Shaping a minibinder for a cyclic nucleotide-binding protein

Our target was a cyclic nucleotide-binding domain-containing protein from Oceanospirillales. The site was a mostly helical surface, with leucines, methionines and aromatic rings bordered by charged side chains.

The target sequence was: MPENIPIHRLKDMPVFGGLRDDVVKQILEGSHYVEREAGEPFFLEGERGDSSFIVETGSAALFKLGESGQSHQIRSFLPGECFGAMALLGVYPRSGVVKALEPCRAVEIKADQLFTMYQADPEQYLLMFMNMARDLSRRLRDTDDQLVVCLDERIHAE

The starting binder was: MTRKEIVESVKDKVFDDLIEDFPEIDSDFVKEILNRLVKLIEKRTDDLEEIIDILEAFEELFR

Folding the sequences together gives this model.
């Protein structure tokens, strides 16, 4: 089956930073797009899934039920961010609900594909994990800094 | 306490947290991943705070 993903557009995503071009091509050739409308789930809590997703356009968020039965947004995923990453460690039950917040297109990557890459070239596989973790750590720091700015503005608006 | 001991301590905490939270996980695989990940991070930075932040964020990827 010919792949439909525009490799030349996606290879520059931060998650692929420093990976060899042939490795990125192999990953993306085995992947496909999944599109969801606002409110539509990519998966539900407890479902078994063997794939992870990287947001290309739009956004998604993780939701969990509170004690009141209300659904709460726990974390959002913006373009370039990964969700469902537990499948990459072989943990297939989904830990929560991930839904699109707006029309969202994500690249679905099968865990078996990445596990094959790990066996052939562990450093390339682990570089993806390092890129995702480093990107997340930076965004968590930026979010904290933005919160401080917002709190300072509320205090000084008296 | 040495930098290496600090990094190993954080790595071990991340391992313990993942095994506790995900009992079906292959612990040998996760241990191997974490050991290799530390080496990969250390090749690219000698900033202790950055190394720790990346290891902690690695855990957060799965939550």
């Amino acid at each position: 089956m010919p792949e439909n993903i525009p490799i030349h557009r996606l290879k520059d995503m931060p998650v692929f930073g420093g990976l060899r071009d042939d490795v990125v091509k192999q990953i993306l050739e085995g992947s496909h797009y999944v599109e969801r409308e606002a409110g539509e789930p990519f998966f539900l809590e407890g479902e078994r899934g063997d794939s992870s997703f990287i947001v290309e356009t739009g956004s998604a968020a993780l939701f969990k039920l509170g004690e009141s039965g209300q659904s709460h947004q726990i974390r959002s995923f913006l373009p370039g961010e990964c969700f469902g990453a537990m499948a990459l460690l072989g943990v297939y039950p989904r830990s929560g609900v991930v839904k699109a917040l707006e029309p969202c297109r994500a690249v679905e990557i099968k865990a078996d594909q990445l596990f094959t890459m790990y066996q052939a070239d562990p450093e390339q596989y682990l570089l993806m994990f390092m890129n995702m973790a480093r990107d997340l750590s930076r965004r968590l720091r930026d979010t904290d800094d933005q919160l401080v700015v917002c709190l300072d503005e509320r205090i000084h608006a008296e | 306490m040495t930098r290496k001991e600090i990094v190993e301590s954080v790595k071990d905490k991340v391992f313990d947290d993942l095994i506790e939270d995900f009992p079906e996980i292959d612990s040998d695989f996760v241990k191997e991943i974490l050991n290799r990940l530390v080496k990969l991070i250390e090749k690219r930075t000698d900033d202790l705070e950055e190394i720790i932040d990346i290891l902690e964020a690695f855990e957060e990827l799965f939550r």

Every structure and binding effect here was a computed estimate that only experiments could confirm. Substitutions were always made in the working design, the best binder so far. It had 63 residues, so higher numbers belong to the target.

We began with F29I+F58W+L61T. Binder F29 lay against target L89, F115 and Y118, F58 against F129, and L61 against M132, A133 and L136. The design ranked far worse than the start. It could not be placed reliably on the target, perhaps because three hydrophobic contacts were reshaped at once.

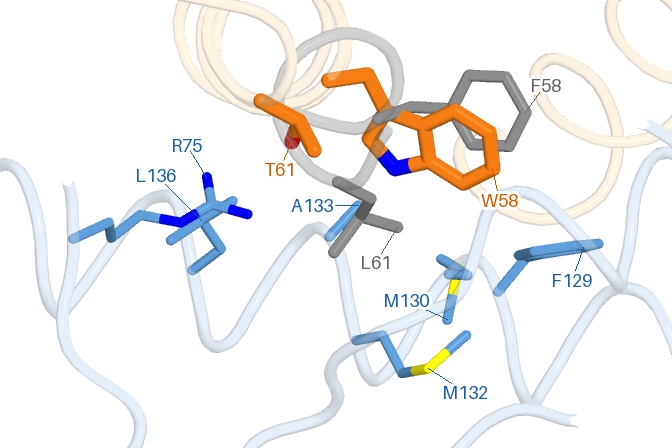
L61T+F58W is overlaid on the earlier pose near target F129 and M132, with old side chains gray, new ones orange and target residues blue. These views use one predicted model apiece and draw its polar contacts as dashes; the discussion ignores those that don't recur across predictions.

In E32A+F62P, the binder's glutamate had hydrogen-bonded to target Y118, and its phenylalanine had covered A85, M86, L89 and F129. Predicted affinity fell. The binder sat differently, with A32 making no lasting contact and P62 meeting L127. Proline lacks a backbone amide hydrogen and may have unsettled the end of helix 3.

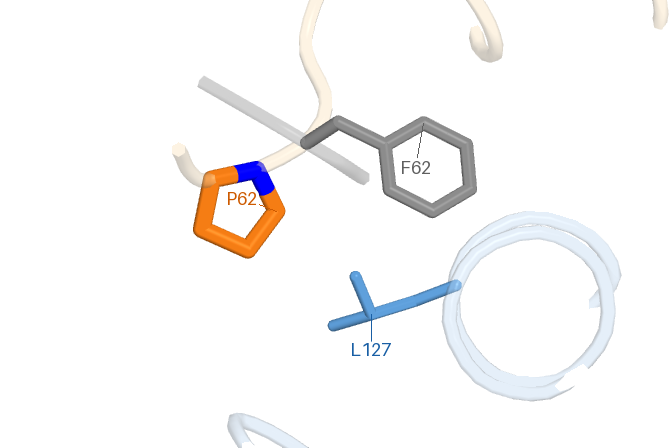
F62P appears near target L127, with the old binder overlaid on the new pose.

Next came L40V+R44N+E60A. Binder L40 touched target E123, L126, L127 and M130, R44 paired with E123 and touched M130, and E60 had a backbone hydrogen bond with R75. This ranked better and became the working design. V40 and N44 left E123 but kept the hydrophobic partners, A60 kept the backbone bond, and binder I33 gained L89 and F129. Shorter side chains may have let helix 2 settle closer.

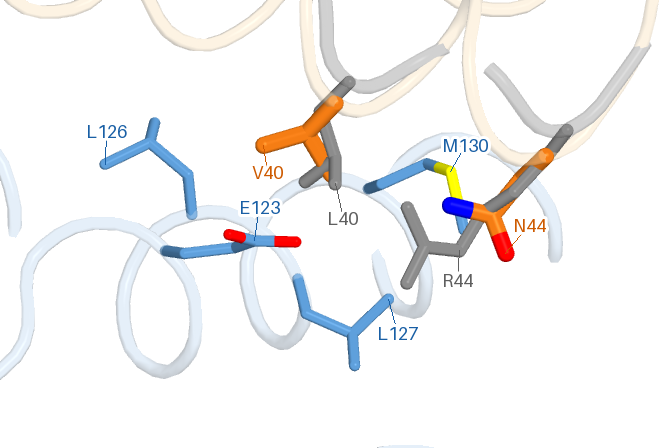
L40V+R44N is shown with target E123, L126, L127 and M130.

K43N+L61W+R63Q changed a salt bridge to target E123, a leucine against M132, A133 and L136, and a terminal residue with a backbone bond to K64. It scored far below the working design. The salt bridge vanished, the backbone bond survived, and W61 reached C82, A85 and F129 while leaving A133. Tryptophan's bulk or the missing charge pair could have been responsible.

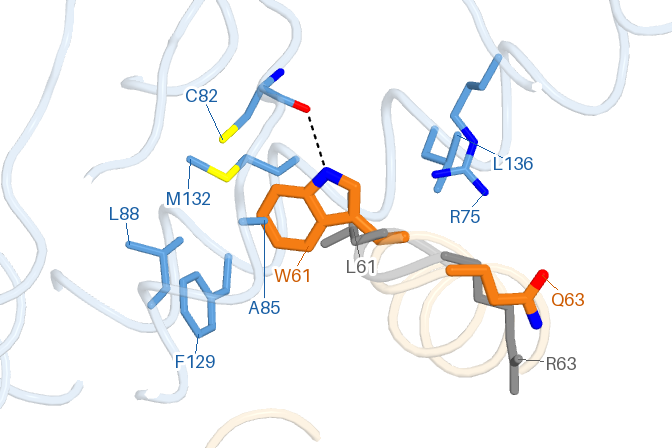
L61W+R63Q is shown with target C82, A85, F129 and L136.

With I33L+D53G, the binder's isoleucine had nestled among target L89, Y118, Y125, L126 and F129, and its aspartate had paired with R141. The design underperformed in silico. L33 retained only Y125 and L126, G53 made a backbone bond with S137, and binder E32 and R36 lost their hydrogen bonds to Y118. Leucine is isoleucine's isomer, so branching may have mattered, although glycine also removed a salt bridge and tends to loosen helices.

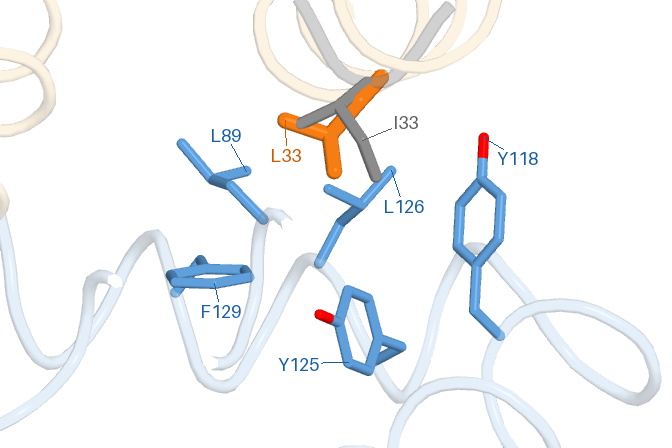
I33L sits among target L89, Y118, Y125, L126 and F129.

I33Y+K43I replaced that same isoleucine, along with the lysine paired with target E123. The combination was predicted to be severely damaging. Y33 missed L89 and F129, I43 had no regular partner, and both hydrogen bonds to Y118 disappeared again. A large ring apparently fitted this recess poorly.

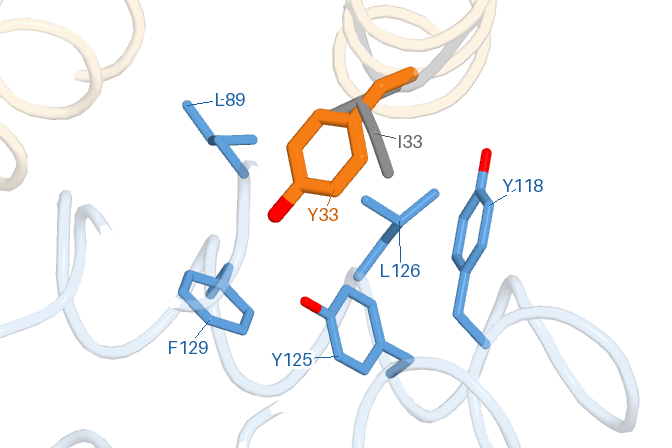
I33Y sits among target L89, Y118, Y125, L126 and F129.

Before I41L+K43R+F58I, the three binder residues contacted target M130, E123 and F129, respectively. The design ranked worse. Each replacement kept its partner, so the direct contacts explained little, though binder E32 and R36 both lost interactions with Y118.

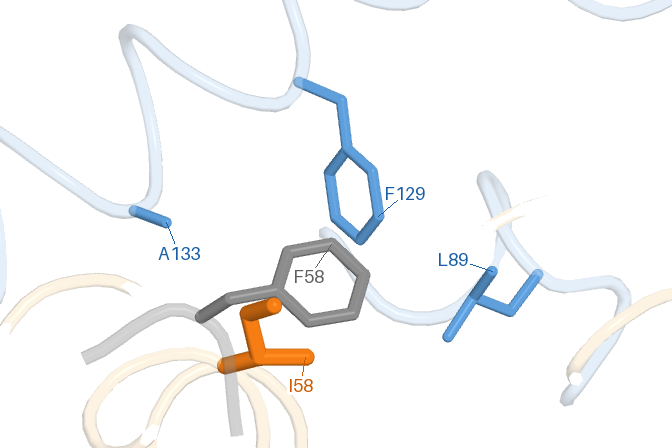
F58I is drawn beside target L89, F129 and A133.

V40M+D53N altered the valine resting on target L126, L127 and M130 and the aspartate paired with R141. Predicted affinity fell. M40 extended to E123, N53 only grazed S137 and R141, and binder I33 lost L89 and Y118. The longer side chain may have displaced helix 2, while a neutral amide could not replace the salt bridge.

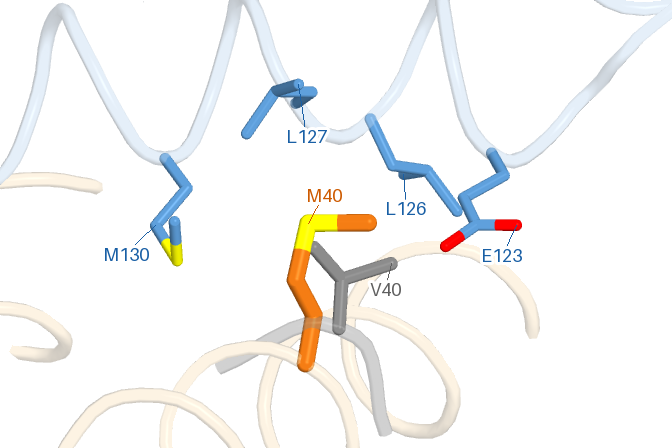
V40M faces target E123, L126, L127 and M130.

In D12N+F22H+N44H, binder D12 had no consistent partner, F22 touched target M86 and Y92, and N44 touched M130. These substitutions were predicted to be tolerated, ranking about level, and were not kept. H22 held only M86, while H44 added R134. Either these positions were permissive or small effects cancelled.

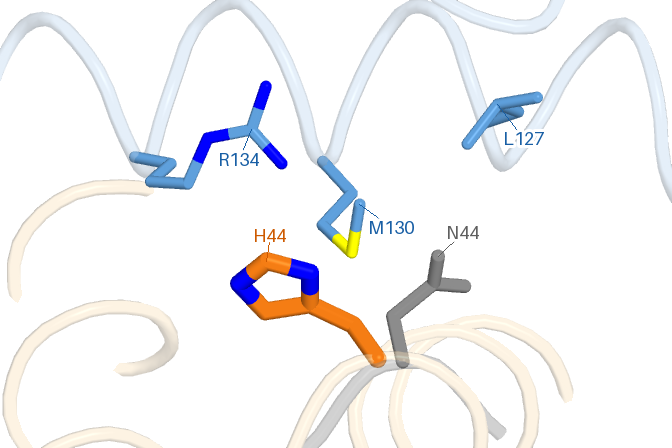
N44H is shown with target L127, M130 and R134.

F62M+R63H addressed the binder's tail, where F62 lay on target A85, M86 and L89 and R63 had its backbone bond with K64. It outperformed the working design in silico and replaced it. M62 kept the same partners, while H63 merely brushed target L62, K64, R75 and S95. Flexible methionine may have fitted more comfortably, but the contacts did not explain the gain.

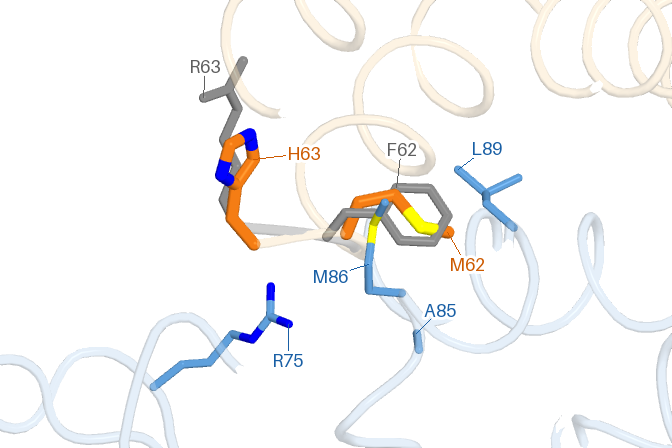
F62M+R63H appears beside target R75, A85, M86 and L89.

Then came F22H+V40L+H63N, changing the ring on target M86 and Y92, the valine on L126, L127 and M130, and the loosely held terminus. It scored below the working design. H22 traded Y92 for V91, L40 reached E123, and N63 stayed loose. Binder R36 also lost its packing against Y118, another hint that larger residues at position 40 disturbed helix 2.

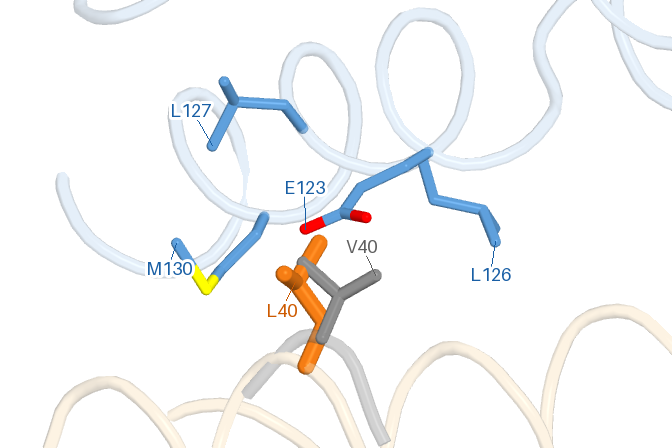
V40L faces target E123, L126, L127 and M130.

I33L+V40Y+N44Y ran along helix 2, where I33 met target L89, Y118, L126 and F129, V40 met L126, L127 and M130, and N44 met M130. Predicted affinity fell sharply. Y44 hydrogen-bonded to R134, but Y40 exchanged L126 for E123, L33 touched only Y125 and F129, and binder E32 lost its bond to Y118. The new bond probably could not offset a poorly seated helix.

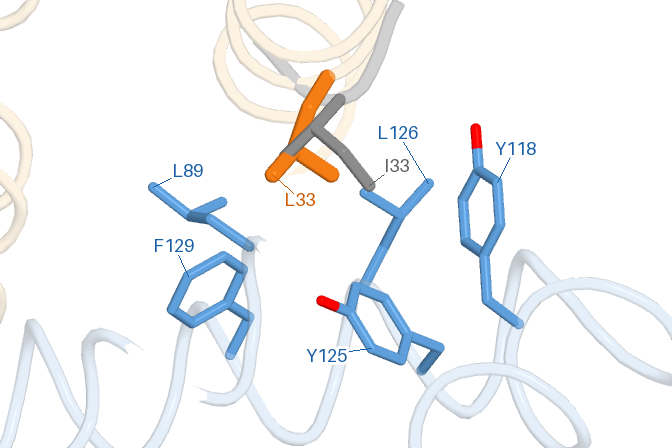
I33L is drawn with target L89, Y118, Y125, L126 and F129.

In F22H+I25F+K39P, binder F22 had touched target M86 and Y92, I25 had touched M86 and L89, and K39 had no persistent contact. The set was predicted to be advantageous, and all three substitutions were carried forward. F25 spanned M86, L89 and Y92 as H22 receded, binder E24 leaned on Y92, and D26 formed a backbone bond with it. Relocating the aromatic ring plausibly improved the loop's fit. P39 stayed off the target, though it may have bent helix 2, where L37 gained F129.

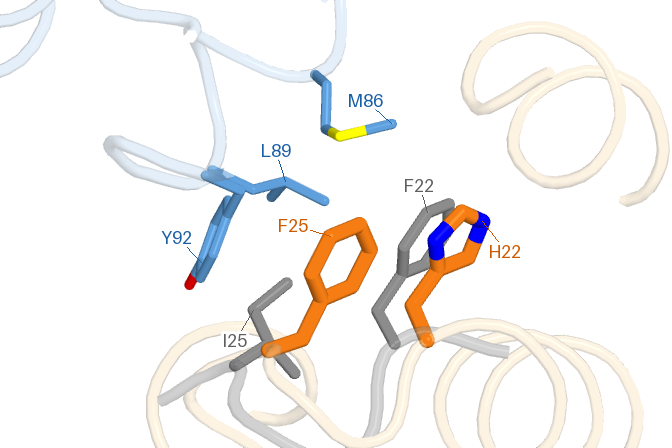
I25F+F22H is shown with target M86, L89 and Y92.

F25A+R36Q+I54V changed that new ring, the arginine contacting target Y118 and L126, and the isoleucine on A133 and R134. It ranked worse. Q36 and V54 preserved their partners, but A25 kept only Y92, making lost coverage of M86 and L89 the likeliest cause.

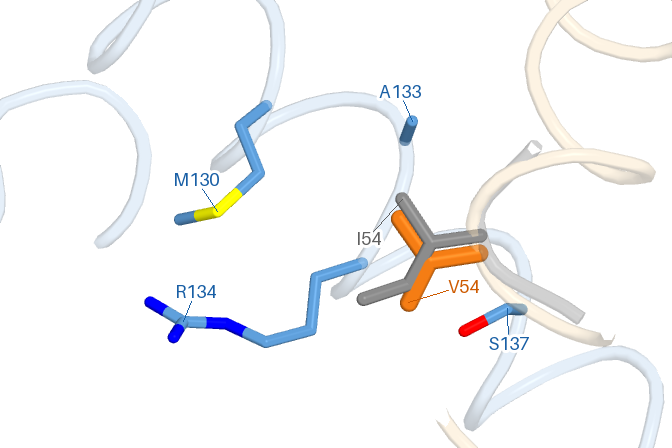
I54V lies near target M130, A133, R134 and S137.

For R36T+L37R+A60I, binder R36 had been hydrogen-bonded to target Y118, L37 tucked against L126, F129 and M130, and A60 backbone-bonded to R75. The design underperformed badly in silico. No dependable binding arrangement emerged. Placing arginine's charge against a hydrophobic patch was a plausible cause, though it was not tested alone.

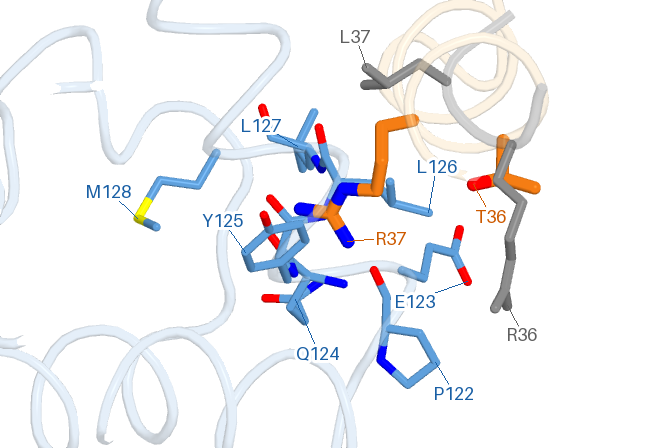
L37R+R36T is overlaid on the earlier pose near target E123, L126 and L127.

A57F+A60Q+H63F changed an alanine facing target A133 and S137, the alanine bonded to R75, and the lightly engaged terminus. It ranked far worse. F57 reached L136, S137 and L140, Q60 lost the R75 bond, and F63 found target L62, F77 and F83. Binder L37 lost F129 and F58 lost A133, suggesting that added bulk shifted the central helices.

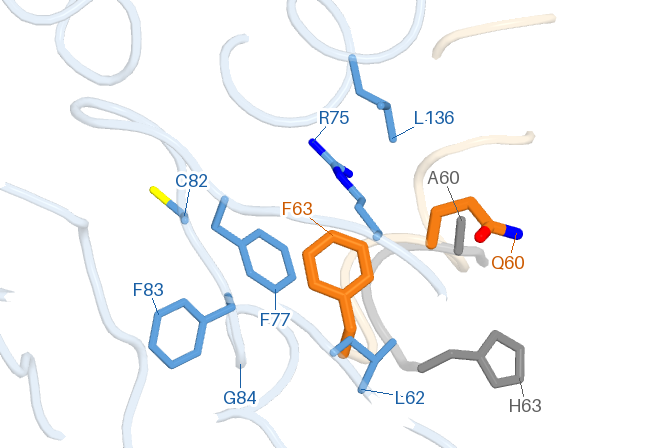
H63F+A60Q appears near target L62, R75, F77 and F83, with the old binder overlaid on the new pose.

R36F+N44V+M62I replaced the binder's arginine bonded to target Y118, its asparagine on M130, and its methionine on A85, M86, L89 and F129. It scored far below the working design. Its placement was too uncertain to read contacts from. Phenylalanine could not supply arginine's hydrogen bond, and the two beta-branched residues may have strained their helices.

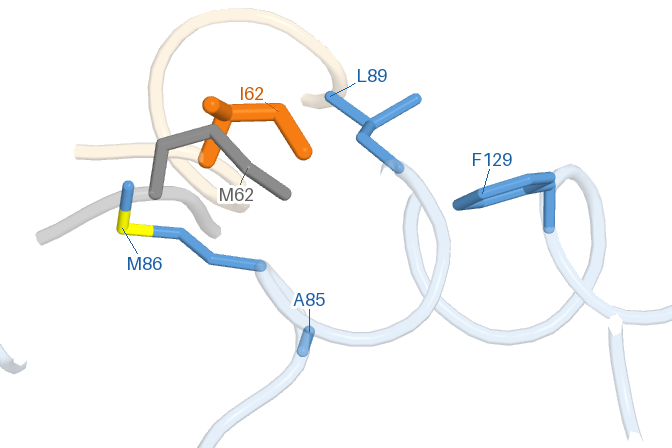
M62I is shown with target A85, M86, L89 and F129.

In D53Q+L61M+H63W, binder D53 had paired with target R141, L61 had sat among A85, F129, M132, A133 and L136, and H63 had skimmed the site's edge. The combination was predicted to be damaging. M61 kept its partners and W63 lay against target L62, K64 and I74, but Q53 only brushed S137 and R141. Losing the salt bridge was again a reasonable suspect.

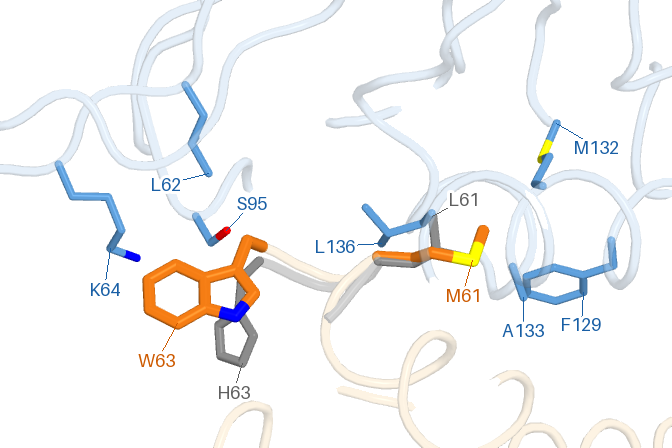
L61M+H63W is drawn with target L62, K64, M132 and L136.

I33T+A60E changed the isoleucine among target L89, Y118, L126 and F129 and the alanine backbone-bonded to R75. Predicted affinity fell. E60 added a salt bridge to R75 and contact with L140, but T33 held only F129. The smaller, polar threonine probably gave up more than the charge pair returned.

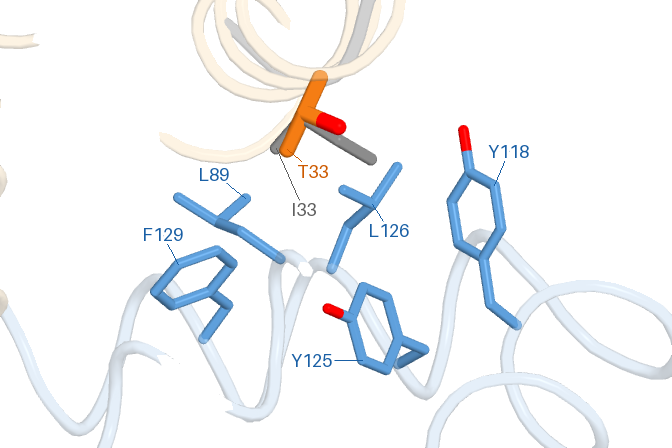
I33T sits among target L89, Y118, L126 and F129.

The best design overall carried F22H+I25F+K39P+L40V+R44N+E60A+F62M+R63H. It ranked far better than the start, with a confidently predicted interface.

Its sequence was: MTRKEIVESVKDKVFDDLIEDHPEFDSDFVKEILNRLVPVIEKNTDDLEEIIDILEAFEALMH

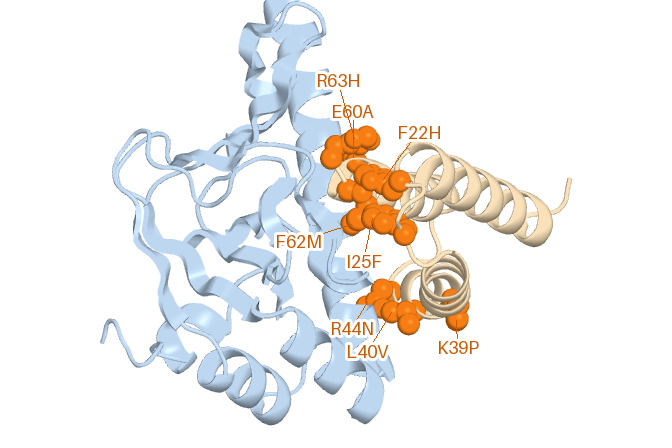
The final complex shows the target in pale blue and the binder in pale orange, with substituted side chains as orange spheres.

So what did this target want? Substitutions always came in groups, so each preference is an inference. The predictions favored a fitted hydrophobic face on the binder: phenylalanine at 25 over target M86, L89 and Y92, isoleucine at 33 and leucine at 37 around L126 and F129, and compact valine at 40. On helix 3, they favored alanines at 57 and 60 beside F58, L61 and a flexible M62. Around that face, they favored hydrogen bonds from binder E32 and R36 to target Y118, and a negative charge at 53 opposite R141. They argued against reshaping position 33, putting charge at 37 or proline at 62, and adding bulk at 40, 57 or 61, even when a larger side chain reached new target residues.